Q: What surface does this minibinder cover on its target, a MoaD/ThiS family protein from Methanothrix sp.?

The target sequence is MRIRLRSFGSLRRYLGRDLMIEIDEGSLLRDVLLSLPEHERLLDGLKIRDDIYVLVNGRSVSDINTALNDGDEISIVPAIIGG

The 94-residue starting binder is HFAEELKRKLRKLARFLPPEQAKILLSIFIAAIQDDEDDEDEPEFVSYMGRQNSGNEEILREAREIFRELKRRAKRDGGKEEVLRLLREVFREQ

Co-folded model of the target and the binder:
């Protein structure tokens, strides 16, 4: 199945602006995230870091075990932490 | 001046949204301003807003207009830091 990954801000240097990822059917969000270069910028162990938002089809998710479907869109957005 | 009027528009826009959506929208605006590239970020935040507020074209139109003003202001000398300060201020209020 094909997943669209979109990145914002400084994350684009490592992930690109718009990427198509081909992955096995039945894959989870974690499978996509762990496949990326420098995934430690997105994950702290098995949880999404506090300084980013991960959106699946425009909805914020915190559980990396979220199931994905063909054509899903993942967006990675830097979160504002502190003033 | 422009800074106060633009801040007032940002606050009004943020009040039309649930707090979580307002934070995400403001984070997208901040990321787009920080990224000094010529790429079009407008389709990305419009897609996000459409999924959260299906059928609310007036909010999307207002958000787009505010973003254009923010980008115009950010192009002025010293404007980028001023715009980021305004956005972060409104973000903290959410």
């Amino acid at each position: 199945m094909r997943i669209r990954l979109r990145s914002f801000g400084s994350l684009r240097r490592y992930l690109g602006r718009d990427l198509m990822i081909e992955i096995d059917e039945g894959s989870l969000l974690r499978d996509v995230l762990l496949s990326l270069p420098e995934h430690e910028r997105l994950l702290d162990g098995l949880k999404i870091r506090d300084d980013i938002y991960v959106l699946v089809n425009g909805r914020s998710v915190s559980d990396i075990n979220t199931a994905l479907n063909d054509g899903d869109e993942i967006s990675i957005v830097p979160a504002i932490i502190g003033g | 001046h422009f800074a106060e009027e633009l801040k007032r528009k940002l606050r009004k826009l943020a009040r039309f949204l649930p707090p979580e959506q307002a934070k995400i929208l403001l984070s997208i605006f901040i990321a787009a301003i920080q990224d000094d590239e010529d790429d079009e970020d407008e389709p990305e935040f419009v897609s996000y807003m459409g999924r959260q507020n299906s059928g609310n074209e007036e909010i999307l139109r207002e958000a787009r207009e505010i973003f254009r003003e923010l980008k115009r202001r950010a192009k002025r000398d010293g404007g980028k830091e001023e715009v980021l300060r305004l956005l972060r201020e409104v973000f903290r209020e959410q």

A: It covers a sheet face bearing target F8, Y53, L55 and V77, along with loop residues G58 and I80 and the basic R6, R12 and R17. All structures and effects on binding here are computed, with nothing measured in an assay. Every edit is on the binder, and each mutant is compared with the template, the best design so far.

Q: What does E40A+F91A do? E40 has no stable partner, and F91 rests on target I80.

A: It ranks better and becomes the template. A91 still touches target I80, and binder S27 gains a hydrogen bond to that residue's backbone, while binder Q52 loses one to target G58. Removing the ring may let helix 2 settle closer, though neither edit is tested alone.

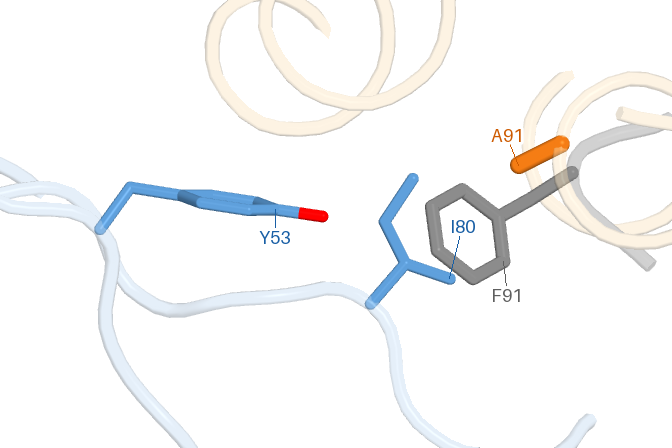
F91A beside target Y53 and I80, with the old side chain gray, the new one orange and target residues blue. These views use one predicted model apiece and draw its polar contacts as dashes; the description keeps to bonds found in a majority of the models.

Q: And I28T+D39Q+M49F+A91I? I28 touches target V77, D39 pairs with target R17, M49 grazes target G58, and A91 meets target I80.

A: Predicted binding is reduced, so the template stays. No reliable complex emerges. A polar threonine facing valine and the loss of an acid near arginine are both plausible costs.

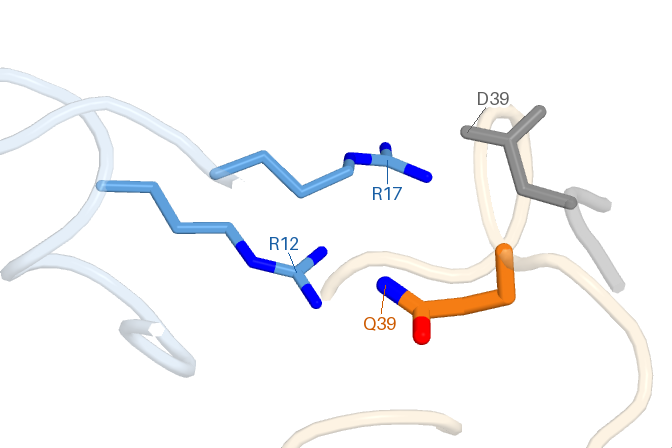
D39Q laid onto the template's pose, near target R12 and R17.

Q: What about K23Y+D35Y? K23 brushes target Y53 and I80, while the loop residue D35 hydrogen-bonds to the backbone of target G9.

A: This mutant ranks worse and is dropped. Its placement is uncertain, but tyrosine may be too bulky where aspartate approaches the target backbone.

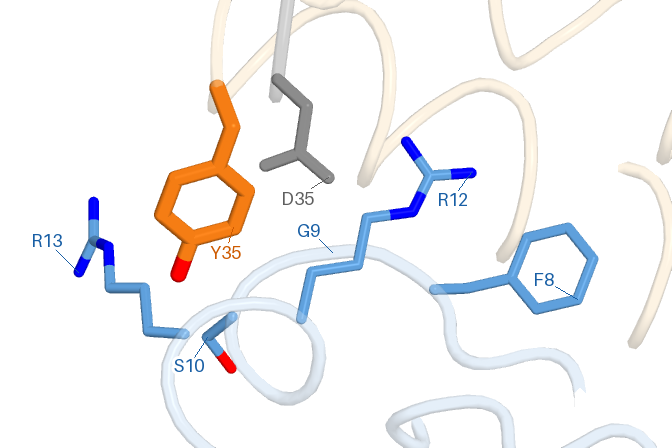
D35Y near target G9, S10 and R12.

Q: In helix 3, D41 forms a salt bridge with target R6, and Y48 lies against target G58. How does D41A+Y48T fare?

A: Predicted binding is essentially unchanged, and the template stands. A41 loses the bridge, and T48 only skims the sheet. New contacts, including binder A31 with target P78 and binder D38 with target R17, may offset the losses.

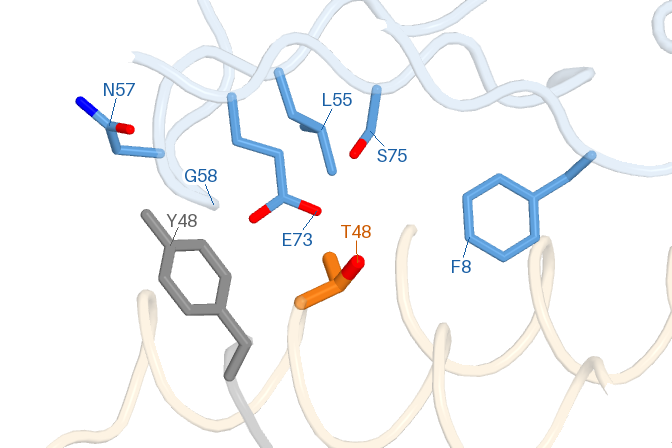
Y48T facing target F8, L55, G58 and S75.

Q: What of D35E+D39P+Q52A+A91S? The old residues contact target G9, R17, G58 and I80, respectively.

A: It ranks about level and is not kept. E35 stays against target G9 and pairs with target R13, P39 loses the salt bridge, and A52 and S91 make only faint contact. A longer acid apparently suits this basic edge too.

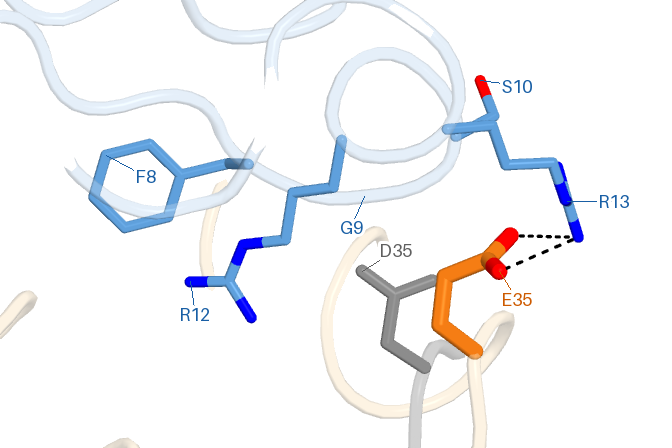
D35E near target G9, S10 and R13.

Q: How about E20R+I24V+E37G? E20 hydrogen-bonds to target S60, I24 sits on target Y53 and L55, and E37 bridges target R12 and R17.

A: It ranks worse, leaving the template in place. The new contacts cannot be assigned with confidence. Valine may cover the hydrophobic patch less well, and glycine removes an acid while probably loosening the loop.

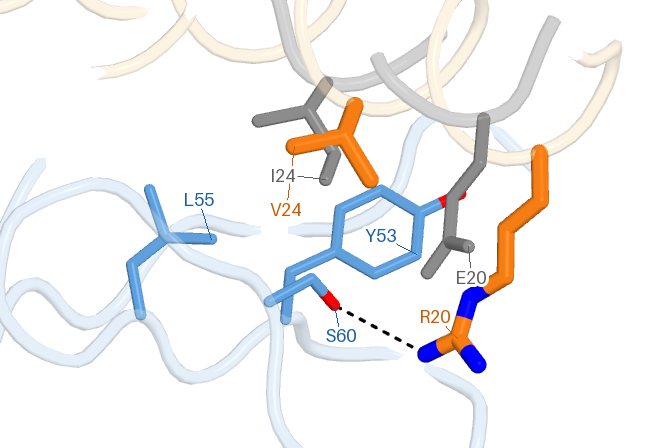
I24V and E20R near target Y53, L55 and S60.

Q: And D35H+D41W, where D35 bonds to target G9 and D41 pairs with target R6?

A: Predicted binding is reduced, and both edits are discarded. There is no dependable pose, but trading two acids for rings probably fits the arginine-rich edge poorly. Since an earlier mutant tolerates D41A, losing that bridge seems an insufficient explanation.

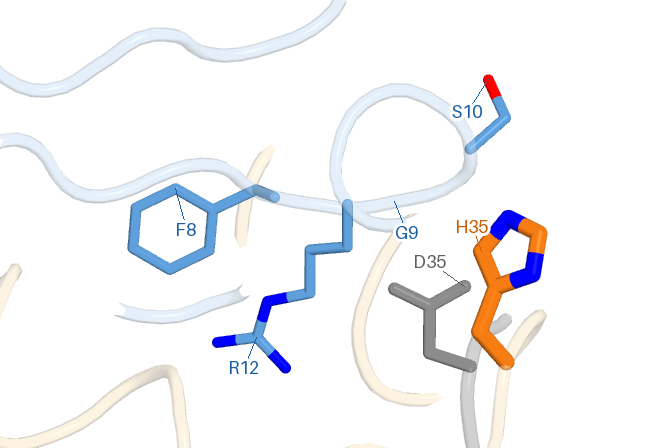
D35H beside target F8, G9, S10 and R12.

Q: What happens with E20R+E44L+S47R? E20 bonds to target S60, while E44 and S47 in helix 3 have no lasting contact in this template.

A: Predicted binding is improved, making this the template. The binder shifts: L44 lies on target F8 and S75, and R47 reaches target N57 and G58 and forms a salt bridge with target E73. Binder D35 also pairs with target R12. R20 only grazes the surface, so leucine against an aromatic ring and the new charge pairs are the likelier gains.

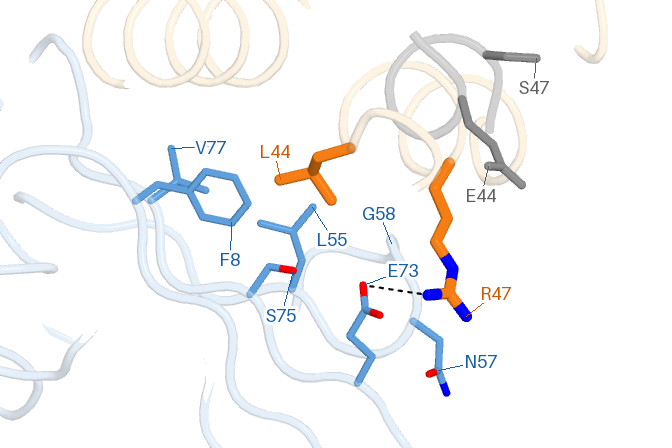
E44L and S47R near target F8, S75 and E73, with the old binder laid onto the new pose.

Q: What about I24Y+R92I? I24 now rests on target Y53, and R92 lightly touches target I80.

A: It ranks far worse and is set aside. No trustworthy arrangement is predicted. Tyrosine may crowd target Y53; together with the mutant carrying valine, this hints that position 24 prefers isoleucine's size, though neither change is isolated.

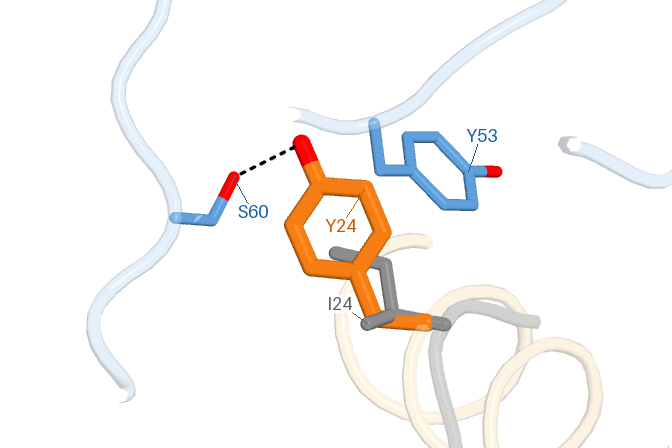
I24Y beside target Y53 and S60.

Q: L44 covers target F8 and S75, and A91 touches target I80. What does L44Q+A91L give?

A: Predicted binding is sharply reduced, so the template holds. The binding geometry is unresolved, but a polar amide would plausibly cover target F8 less well than leucine. A91L could also contribute.

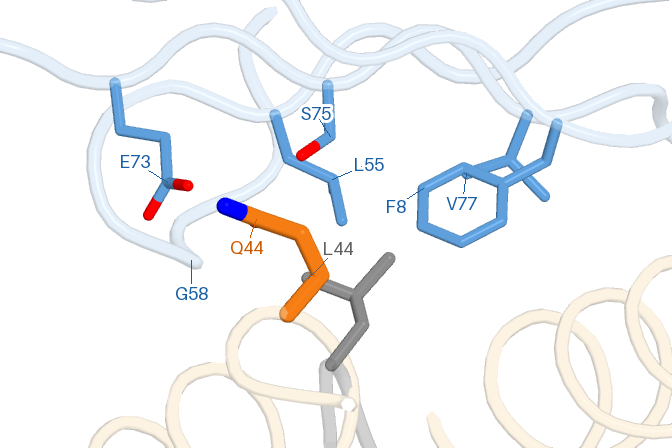
L44Q facing target F8, S75 and V77.

Q: And I28L+F29L+Y48F+A91Y? I28, Y48 and A91 touch target V77, L55 and I80, respectively, while F29 has no regular partner.

A: The ranking hardly moves, and none is carried forward. All three contacts persist, and Y91 adds a hydrogen bond to target Y53. The conservative swaps seem tolerated, and position 91 apparently need not be small.

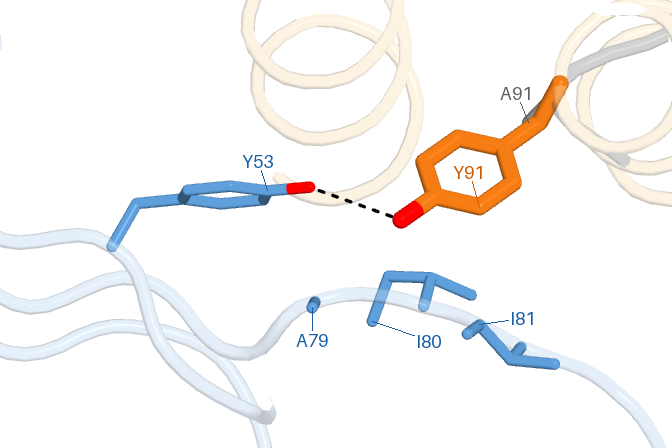
A91Y near target Y53 and I80.

Q: What comes of Q34E+P43E? Q34 just reaches target G9, and P43 makes no consistent contact.

A: This one ranks better and takes over as the template. E43 forms a salt bridge with target R6, while E34 only brushes target G9 and S10. Binder A40 and D41 now meet target F8, and binder D38 pairs with target R17. Added negative charge probably suits this basic patch, and replacing proline may help helix 3 settle.

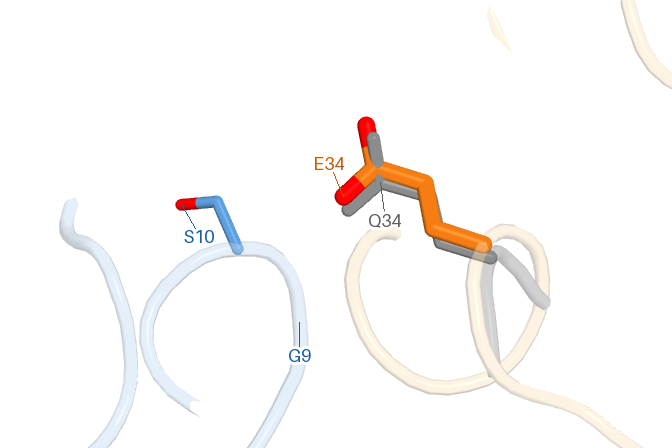
Q34E beside target G9 and S10.

Q: How does L44Y+R47K+R51S do? L44 covers target F8 and S75, R47 pairs with target E73, and R51 bonds to the backbone of target N57 while lying along target G58 and R59.

A: It ranks much worse and is rejected. Y44 retains its neighbors and hydrogen-bonds to target S75, and K47 keeps the salt bridge. However, K47 and S51 largely let go of the target loop, and binder E43 loses its bridge to target R6. Those losses may outweigh the new bond.

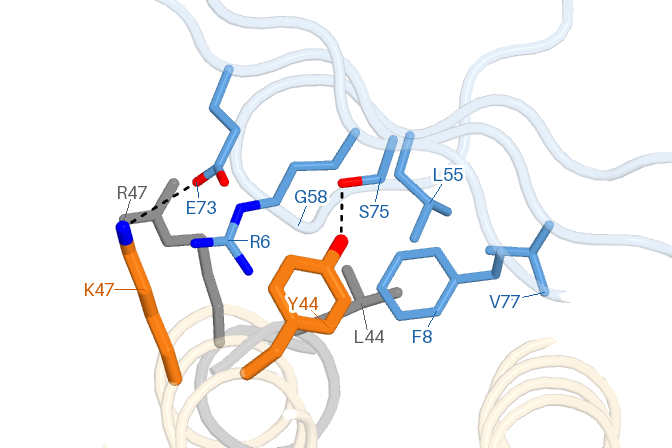
L44Y and R47K near target R6, F8, E73 and S75.

Q: What about K12R+Q21D, at binder positions in helices 1 and 2 that do not engage the target?

A: Predicted binding is about the same, and the template is retained. Neither new residue finds a partner, which probably explains the indifference.

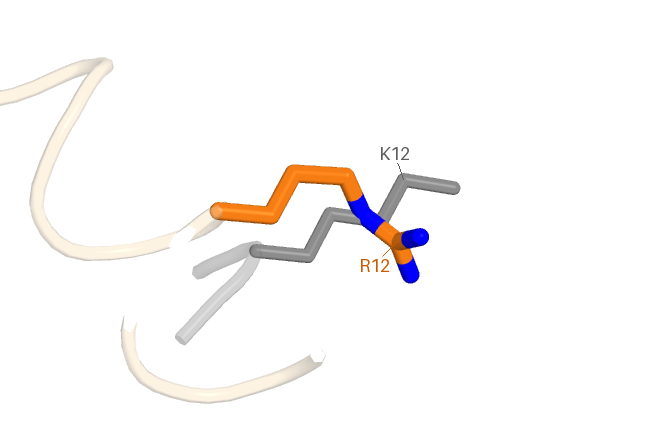
K12R on the binder, with no target residue close enough to draw.

Q: And I30V+A40P+L44E? I30 touches target I80, while A40 and L44 both lie on target F8.

A: Predicted binding is greatly reduced, and the edits are dropped. The pose shifts, with V30 still on target I80 but P40 and E44 both off target F8. Binder F45 meets that ring instead, apparently without compensating. A charge at 44 likely suits this spot poorly, though proline may also distort the helix.

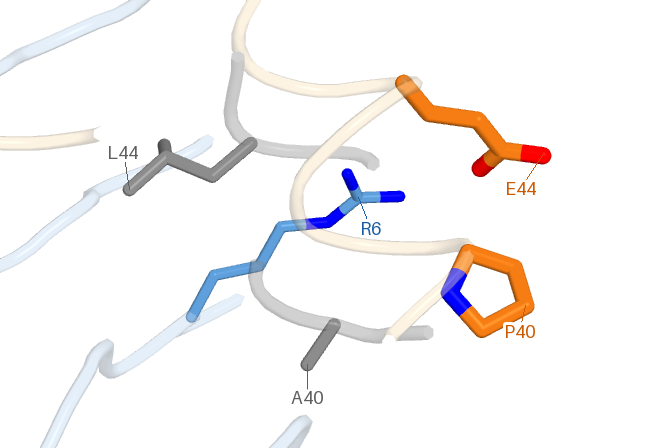
L44E and A40P with target R6, the old binder laid onto the new pose.

Q: What does Y48F+R51Q do? Y48 rests on target L55, and R51 bonds to target N57 close to target R59.

A: The mutant ranks better and is the new template. F48 stays on target L55, and Q51 preserves the backbone hydrogen bond and loop contacts without putting a positive charge beside target R59. Relief of that repulsion is the likelier reason, since Y48F also appears in a mutant that ranks level.

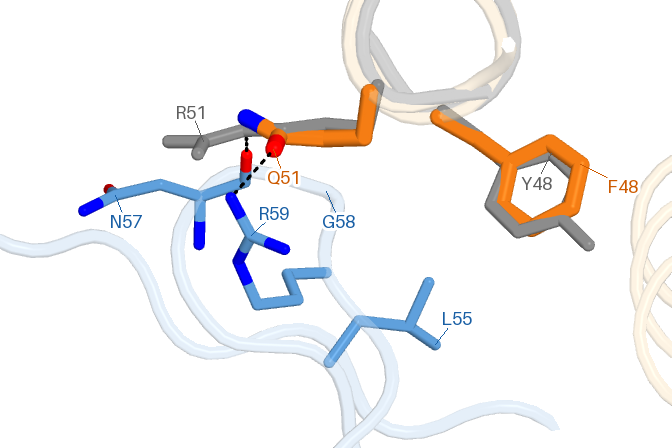
R51Q and Y48F near target L55, N57, G58 and R59.

Q: How about E5R+D41P+R61A+L84R? D41 touches target F8 and pairs with target R12; the other three have no stable target contact.

A: Predicted binding is improved, and all four enter the template. P41 gives up the salt bridge but stays on target F8, joined by binder A31. Binder L26 and S27 gain contacts with target I80 and A79, respectively. Proline's nonpolar ring may suit phenylalanine better than aspartate does, although the other edits could act indirectly.

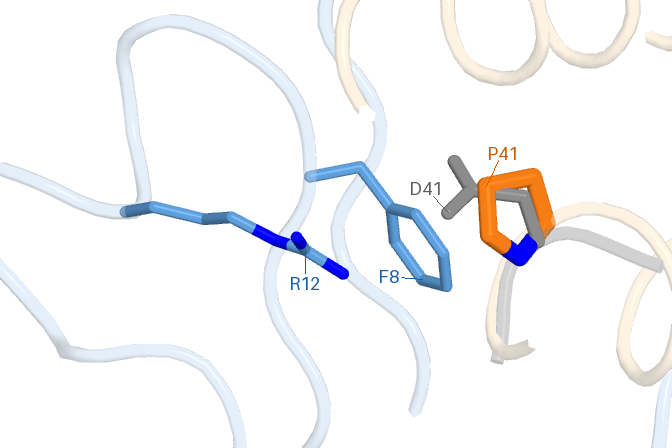
D41P beside target F8 and R12.

Q: And S54G+L70V+K71V, in a loop and helix 4, where none of the old residues engages the target?

A: There is no appreciable change in rank, so the template remains. The new residues also stay out of the interface, probably leaving it undisturbed.

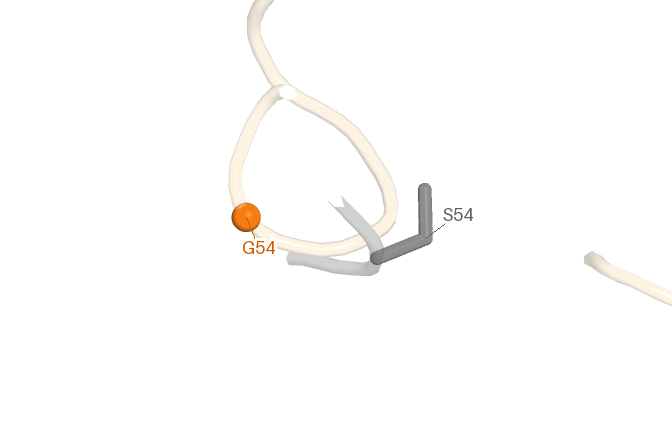
S54G with the old binder laid onto the new pose and no target residue near enough to draw.

Q: Which design comes out best overall?

A: The one carrying E5R+E20R+Q34E+E40A+D41P+P43E+E44L+S47R+Y48F+R51Q+R61A+L84R+F91A. It ranks far better than the start, and its interface is predicted with confidence.

Its sequence is HFAERLKRKLRKLARFLPPRQAKILLSIFIAAIEDDEDDAPEELFVRFMGQQNSGNEEILAEAREIFRELKRRAKRDGGKEEVRRLLREVAREQ

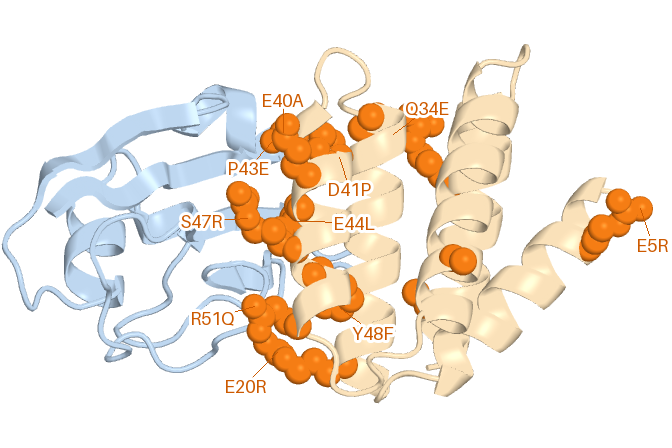
The whole final complex, with the target pale blue, the binder pale orange and side chains that differ from the start as orange spheres.

Q: What does this target want from a binder?

A: The predictions favor nonpolar cover for target F8, from binder L44 supported by A31, A40 and P41. Around it they favor complementary charges: binder D35, E37 and D38 toward target R12 and R17, binder E43 toward target R6, and binder R47 toward target E73. Position 51 appears to suit a neutral side chain long enough to bond to the backbone of target N57. Binder I24 and F48 cover target Y53 and L55, while binder L26, S27, I30 and A91 gather around target I80, with S27 bonding to its backbone.

The predictions disfavor mutants with polar side chains or tyrosine at binder position 44, rings at 35, or a smaller or bulkier residue at 24, and they suggest avoiding positive charge beside target R59. Because the edits always come in groups, each single-position preference remains an inference.